The starting design is a nanobody that sits across several strands and neighbouring loops of a DUF306 domain-containing protein from Chlorobium. All structures and binding outcomes here are computed, and none comes from an assay.

Target sequence: MSKMVHDMNIHGWLDYRRFAVLLLSMLLLASGCSQQLSKPEQRKPLINTTWRAVEINGSRVMFLPGQKLDVSLVLYASGYIRGYTGCNSFMGSYSRTADLLRLTPADRTEMACSPVIMAREREFIKALRQVARYEISGAVLKLFSKDGSKVLELIAVRAS

Starting nanobody: QVQLQESGGGLVQPGGSLRLSCAASGRTSSNNPMSWFRQAPGKEREFVAVAFARGRGTFYADSVQGRFTVSRDDAKNTVYLQMNSLKPEDTAVYYCAILAWPNEPDLKDYWGQGTQVTVSA

Co-folded model of the target and the binder:
């Protein structure tokens, strides 16, 4: 870029040099400062993690009026599961071999909620029963049906 | 606040039967599931069976399905486990539990002290 004004003389040369040195220093510092990246989040264990559902069959899970807790799932080392559908709590079991996973929601509480919340409850429970495989990347749990479709995506709840 | 006391354990031959009982005392909700877990020496505690409140149903681990029957008497705050066709691999300490629903205010599970079941020839 040319100088903003063409008053270039010996004083202009000195200003240009000081300006050039400052720009080089800022570029080096900006390169270092722009590296404020956190380390990749460590992979969360499947077991004993509270998983919050964020997608069901590609649809985003929103926190709805009348909902008391996040839609959630926990798998326990004992083979037991517990969770919350956005309306009702549920319990059941799971089995796992490597990345193969089967979830069996057994029963849930009997609360009545709005039609929108009850529809999402049915979709969540249905999706859980279709799970055949899982993958974890950092704090993200992805659950897949037998045909390879992603039926659920969940994230680990951060410790408060 | 809640105490659970298991009874009915003992020594039995393979193919035999035992009936476990677990009485709950203190402040309990009849709406909570009542469950059985077991722990063999050197192994993790594992789920066995659950009876949901008000006749809503039962659920079993695959390893005991068809051989064990869980039931409850809500008026007595008591859960039972009828164990038939017992195998040596059923040998464990059996624990009763009252499990909290995730949306309950205190979110606390209660456990008994356990009763030994030994299946040996």
């Amino acid at each position: 870029m040319s100088k903003m004004v063409h008053d270039m003389n010996i004083h202009g040369w000195l200003d240009y040099r000081r300006f050039a040195v400052l720009l080089l220093s800022m570029l080096l510092l900006a390169s270092g400062c722009s590296q404020q990246l956190s380390k990749p989040e460590q992979r969360k264990p499947l077991i004993n993690t509270t998983w919050r559902a964020v997608e069901i069959n590609g649809s985003r899970v929103m926190f709805l009026p009348g909902q008391k807790l996040d839609v959630s799932l926990v798998l326990y080392a004992s083979g037991y599961i517990r969770g919350y559908t956005g309306c009702n709590s549920f319990m059941g079991s799971y089995s796992r071999t490597a990345d193969l996973l089967r979830l069996t929601p057994a029963d849930r509480t009997e609360m009545a909620c709005s039609p929108v919340i009850m529809a999402r409850e049915r979709e969540f429970i249905k999706a859980l029963r279709q799970v055949a495989r899982y993958e974890i990347s950092g704090a993200v749990l992805k659950l897949f049906s037998k045909d390879g479709s992603k039926v659920l995506e969940l994230i680990a709840v951060r410790a408060s | 606040q809640v105490q659970l006391q298991e009874s009915g354990g003992g020594l039995v031959q393979p193919g035999g039967s035992l009936r476990l009982s677990c009485a709950a005392s203190g402040r309990t909700s009849s709406n909570n599931p009542m469950s059985w877990f077991r722990q063999a020496p050197g192994k993790e505690r594992e789920f066995v069976a659950v009876a949901f409140a008000r006749g809503r149903g039962t659920f079993y681990a695959d390893s005991v399905q068809g051989r064990f029957t869980v039931s409850r008497d809500d008026a007595k705050n008591t859960v039972y486990l009828q164990m038939n066709s017992l195998k040596p691999e059923d040998t464990a300490v059996y624990y009763c539990a009252i499990l909290a629903w995730p949306n309950e205010p205190d979110l606390k599970d209660y456990w008994g002290q356990g009763t030994q079941v030994t299946v040996s020839a």

Numbering runs sequentially along each chain, without an antibody scheme. The binder's CDR3 covers the target's Arg82, Ser89 and Met91, while CDR2 reaches the acidic Asp107 and Glu110. Pro33 of CDR1 also meets target Met91, and the framework's Phe37 and Phe47 lie against target Ser78. This design is the first baseline.

Binder Leu99, in CDR3, rests against target Tyr80 and Met91. Is L99F predicted to raise, lower or preserve binding?

Prediction: It lowers binding sharply. The variant has no reliable pose, which suggests that a rigid ring does not fit where the smaller leucine does. Leu99 stays.

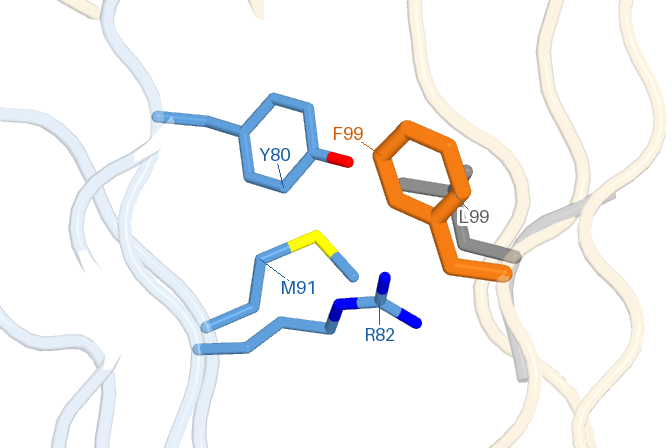
L99F beside target Tyr80, Arg82 and Met91, with the old side chain gray, the new one orange and target residues blue. Throughout, dashed lines are the polar contacts of just the one model drawn; the text counts only contacts that most of the models share.

Binder Gly57, in CDR2, makes no lasting contact with the target. Could you say whether, after G57P, the binder is expected to attach better than before?

Prediction: Yes, it attaches better. Proline makes no lasting contact either, but binder Arg56 now packs against target Asp107, and binder Asp62 gains a salt bridge to target Arg102. Proline restricts the backbone, so it may hold the loop in a useful shape. G57P joins the baseline.

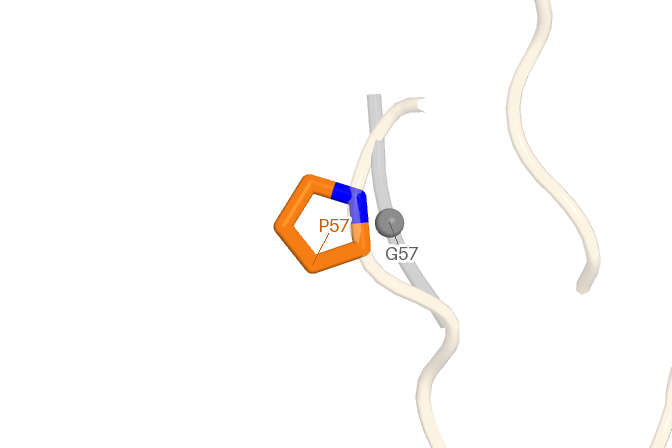
G57P, with no target residue near enough to be drawn.

Binder Ala100, in CDR3, hydrogen-bonds through its backbone to target Arg82. Would you expect A100G to destabilise the complex?

Prediction: Yes, the complex is likely destabilised. The hydrogen bond survives, so the contacts do not explain the loss. Glycine may make the loop more flexible and costlier to order. Ala100 is kept.

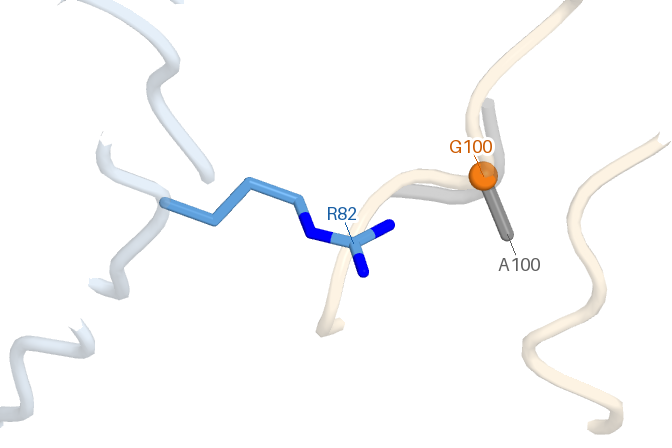
A100G beside target Arg82.

Binder Arg56, in CDR2, lies against target Asp107 and Glu110 and forms salt bridges with both. Should R56Y be considered a predicted gain-of-binding variant?

Prediction: No, it loses binding by a wide margin, and no dependable pose emerges. Tyrosine can donate a hydrogen bond, but it lacks the positive charge that probably suits this acidic patch. The baseline stands.

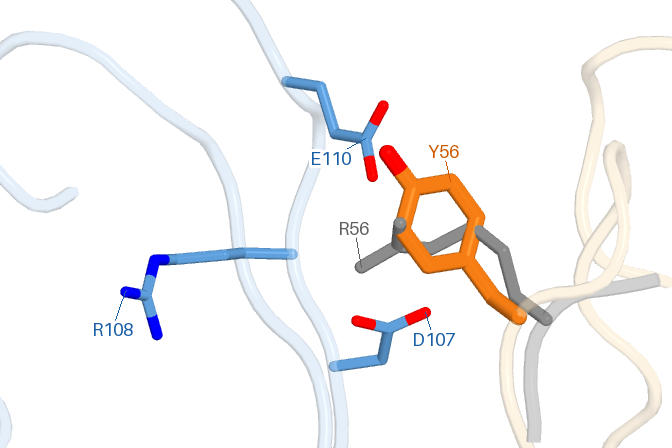
R56Y laid onto the earlier design's pose, with target Asp107, Arg108 and Glu110.

Binder Phe52, in CDR2, touches target Met91, Ala106 and Asp107. What is F52W likely to do to binding?

Prediction: Likely diminish it greatly. The binder can no longer be placed with confidence. Tryptophan is also aromatic, so the particular size and shape of phenylalanine seem to matter. Phe52 remains.

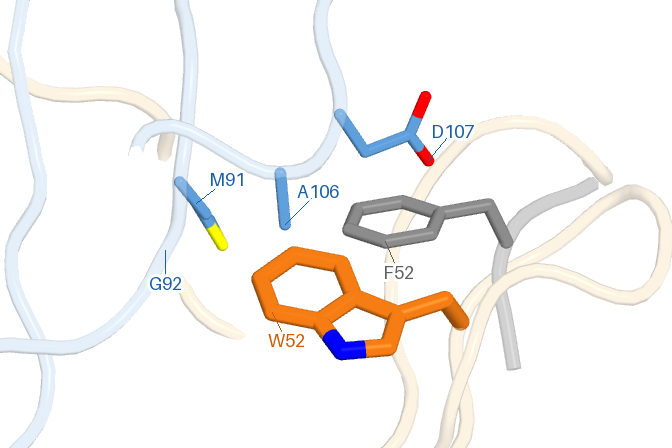
F52W with target Met91, Gly92, Ala106 and Asp107.

Binder Asn103, in CDR3, rests on target Tyr84 and makes backbone and side-chain hydrogen bonds with target Ser89. Is N103D expected to raise, lower or preserve binding?

Prediction: It raises binding. Aspartate keeps those contacts and adds a salt bridge to target Lys68. The likely advantage is a complementary charge delivered with almost no change in shape. The baseline now carries G57P and N103D.

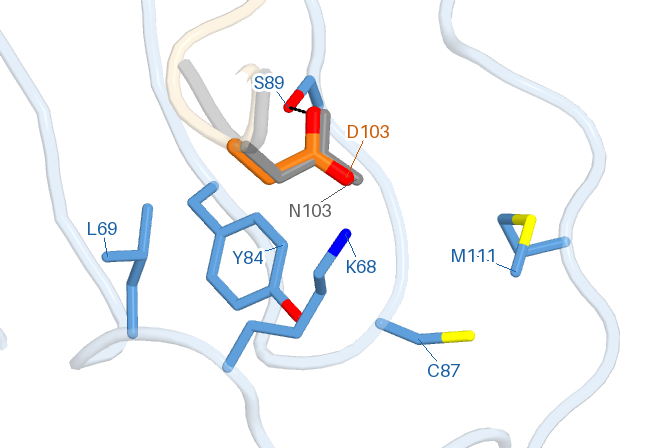
N103D among target residues including Lys68, Tyr84 and Ser89.

Binder Trp101, in CDR3, spreads over target Ser89, Phe90, Met91, Arg108 and Thr109. After W101H, is the binder predicted to attach better than before?

Prediction: No, it attaches far less well, with no trustworthy pose. The smaller, more polar histidine probably cannot cover the surface that tryptophan spans. The change is dropped.

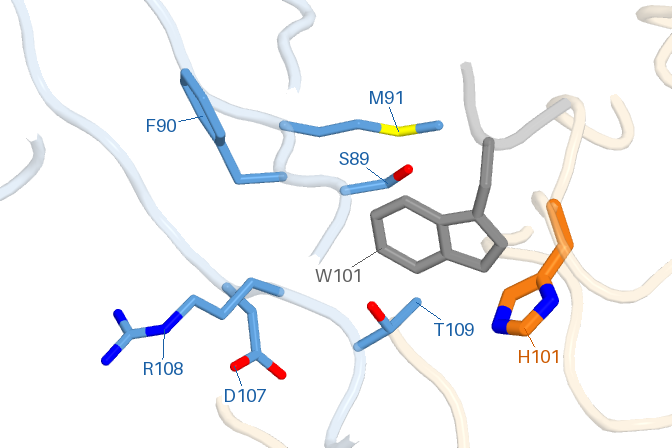
W101H laid onto the earlier design's pose, near target Ser89, Phe90, Met91, Arg108 and Thr109.

Binder Leu99 still contacts target Tyr80 and Met91. Would you expect L99Y to destabilise the complex?

Prediction: Yes, the complex is likely much less stable. As with phenylalanine, the pose becomes uncertain, strengthening the inference that this spot accommodates an aromatic ring poorly. Leucine is retained.

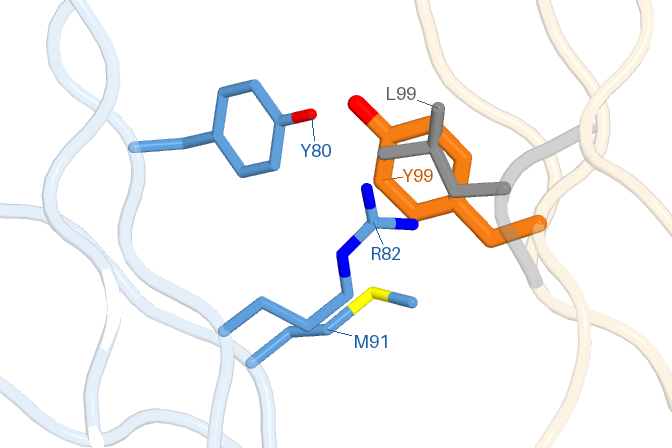
L99Y laid onto the earlier design's pose, with target Tyr80, Arg82 and Met91.

Binder Asp103 pairs with the target's Lys68, rests on its Tyr84 and hydrogen-bonds to its Ser89. Should D103L be expected to gain binding?

Prediction: No, it loses a great deal. Leucine lies against target Lys68, Leu69 and Tyr84, but the salt bridge and hydrogen bonds are gone. Nonpolar contact appears to be a poor substitute for them, and Asp103 stays.

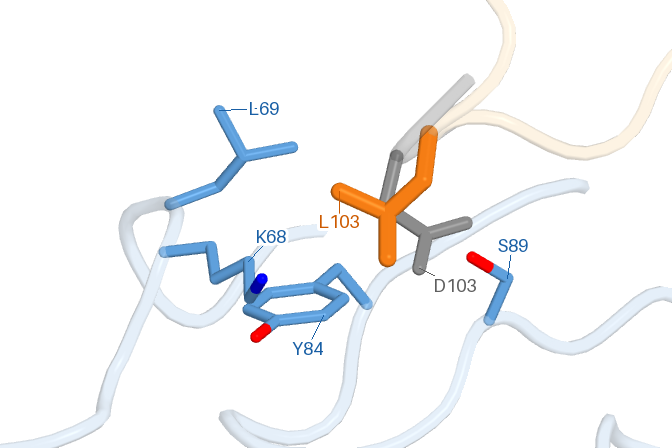
D103L with target Lys68, Leu69, Tyr84 and Ser89.

Binder Arg56 holds its salt bridges to target Asp107 and Glu110 in this baseline. What is R56L likely to do to binding?

Prediction: Likely diminish it severely, leaving no reliable pose. Leucine and tyrosine differ in shape but are both neutral, which points to the lost charge as the shared problem. Arg56 is kept.

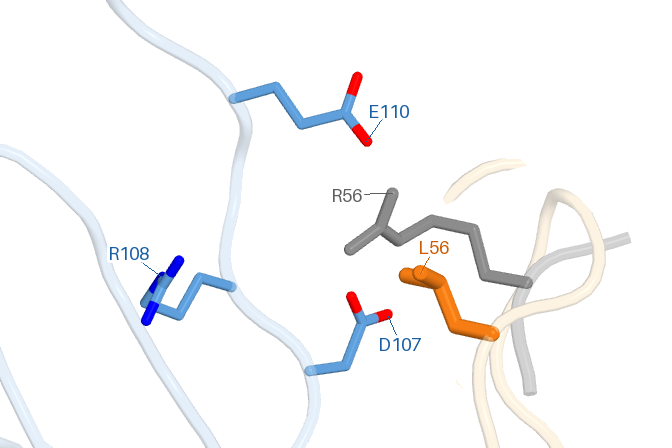
R56L beside target Asp107, Arg108 and Glu110.

The change L99F now falls on a baseline carrying G57P and N103D, where binder Leu99 meets target Tyr80 and Met91. Is it predicted to raise, lower or preserve binding here?

Prediction: It lowers binding sharply again, without a settled pose. The changes elsewhere apparently make no more room for the ring. The baseline is unchanged.

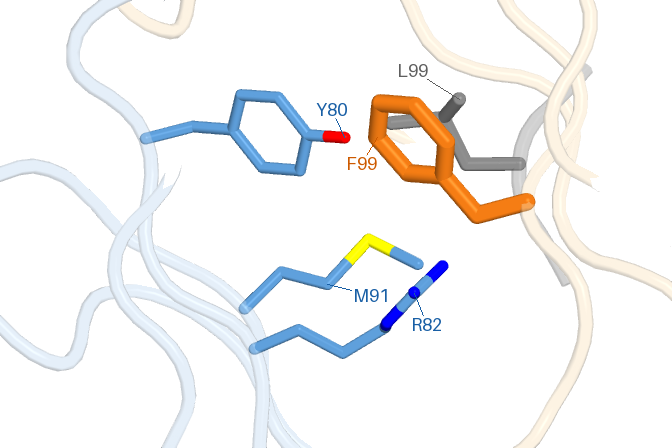
L99F with target Tyr80, Arg82 and Met91.

Binder Phe52 sits against target Met91, Ala106 and the negatively charged Asp107. Could you say whether F52R is expected to make the binder attach better?

Prediction: No, it attaches much less well. Arginine touches target Asp107 and forms a salt bridge with it, but gives up Met91 and Ala106. Binder Val50 gains contact with target Met91 while binder Leu99 loses it. Binder Arg56 stops packing against target Asp107, and the bridge from binder Asp62 to target Arg102 disappears. The new charge pair seemingly cannot repay the loss of phenylalanine's fit, so Phe52 stays.

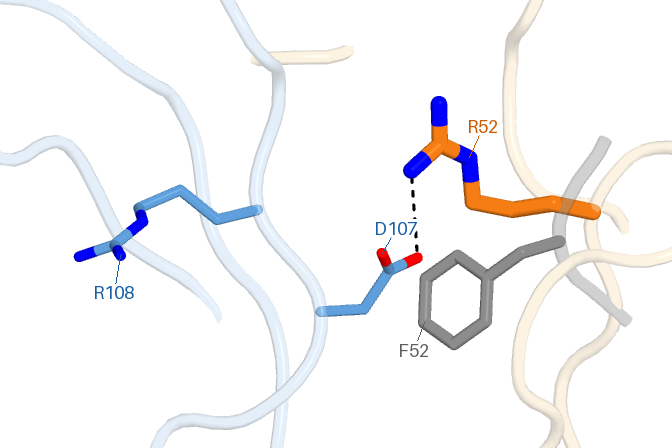
F52R with the old binder laid onto the new pose, beside target Asp107 and Arg108.

Binder Asp103 engages target Lys68, Tyr84 and Ser89. Would you expect D103W to destabilise the complex?

Prediction: Yes, the complex is likely strongly destabilised, and no pose can be trusted. Together with the leucine variant, this suggests that the site prefers a small polar side chain to hydrophobic bulk. Aspartate remains.

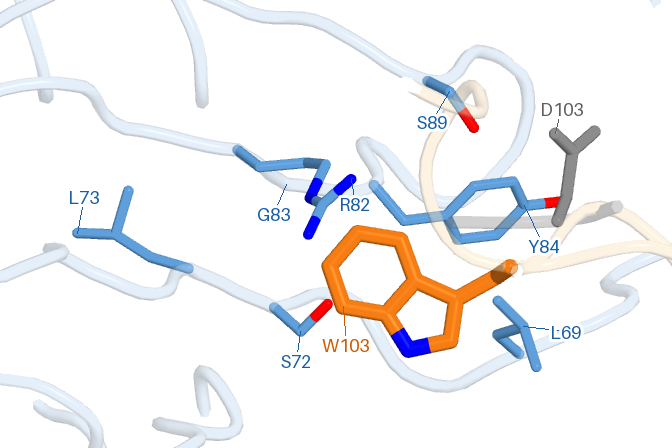
D103W laid onto the earlier design's pose, near target Leu69, Arg82, Tyr84 and Ser89.

Binder Leu107, in CDR3, has no persistent contact with the target. Should L107F be considered a predicted gain-of-binding variant?

Prediction: Yes, it gains binding. Phenylalanine reaches target Arg82 and packs against it. Aromatic rings can interact favourably with arginine's flat, charged end, which may explain the gain. L107F joins G57P and N103D in the baseline.

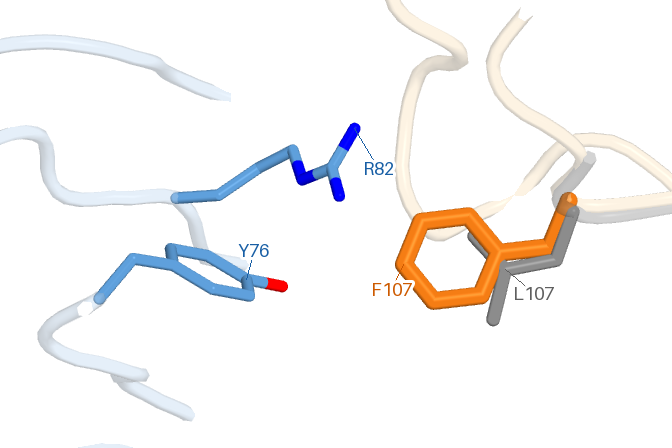
L107F with target Tyr76 and Arg82.

Binder Pro102, in CDR3, touches target Arg82, Gly83 and Ser89. What is P102F likely to do to binding?

Prediction: Likely little or nothing. Phenylalanine contacts target Leu69, Ser72, Val74, Arg82, Gly83 and Tyr84, with a backbone hydrogen bond to Ser89. The contacts do not explain why this broader reach brings no gain, though losing proline's rigidity may offset it. Pro102 is kept.

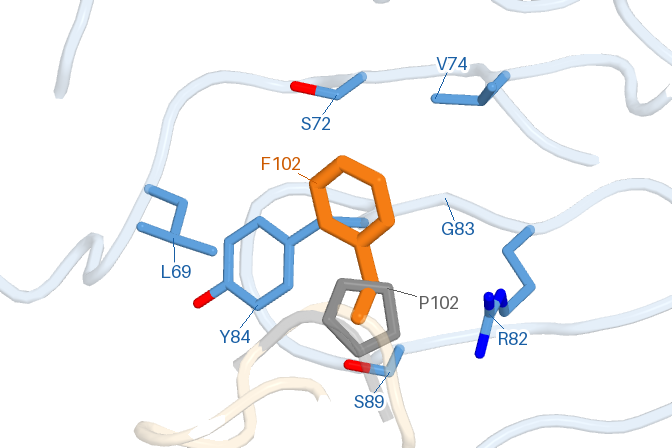
P102F among target residues including Leu69, Val74, Arg82 and Tyr84.

The best design overall carries G57P, N103D and L107F. It is predicted to bind far better than the starting nanobody, and its interface is modelled with confidence.

Final nanobody: QVQLQESGGGLVQPGGSLRLSCAASGRTSSNNPMSWFRQAPGKEREFVAVAFARGRPTFYADSVQGRFTVSRDDAKNTVYLQMNSLKPEDTAVYYCAILAWPDEPDFKDYWGQGTQVTVSA

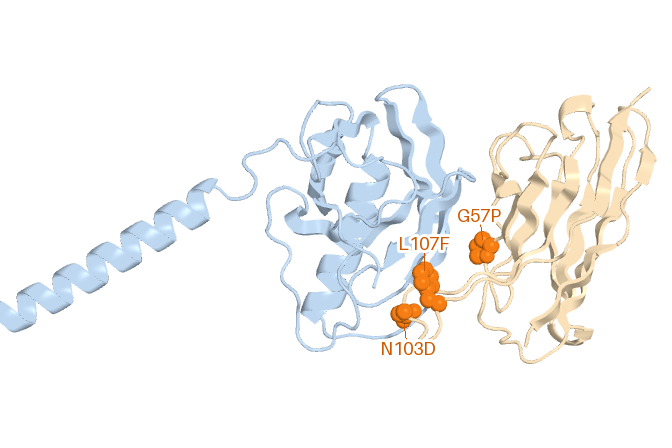
The final complex, with the target pale blue, the binder pale orange and the side chains changed by G57P, N103D and L107F as orange spheres.

Against this target, the predictions favor a closely fitted hydrophobic core around target Met91, made by binder Pro33, Phe52, Leu99 and Trp101. Binder Phe37, Phe47 and Phe59 extend the packing, though no variant tests them. Around the core, the predictions favor matched charges: binder Arg56 for target Asp107 and Glu110, and the compact binder Asp103 for target Lys68, with its hydrogen bonds to Ser89 intact. Target Arg82, already paired with binder Asp109, suits a phenylalanine at binder position 107. Proline at binder position 57 and alanine at 100 both fare better than glycine, perhaps by steadying the loops.

In the binder, the predictions argue against aromatic rings at 99, tryptophan or arginine at 52, histidine at 101, and neutral, hydrophobic replacements at 56 or 103. Extra contact alone, as at 102, need not improve predicted binding.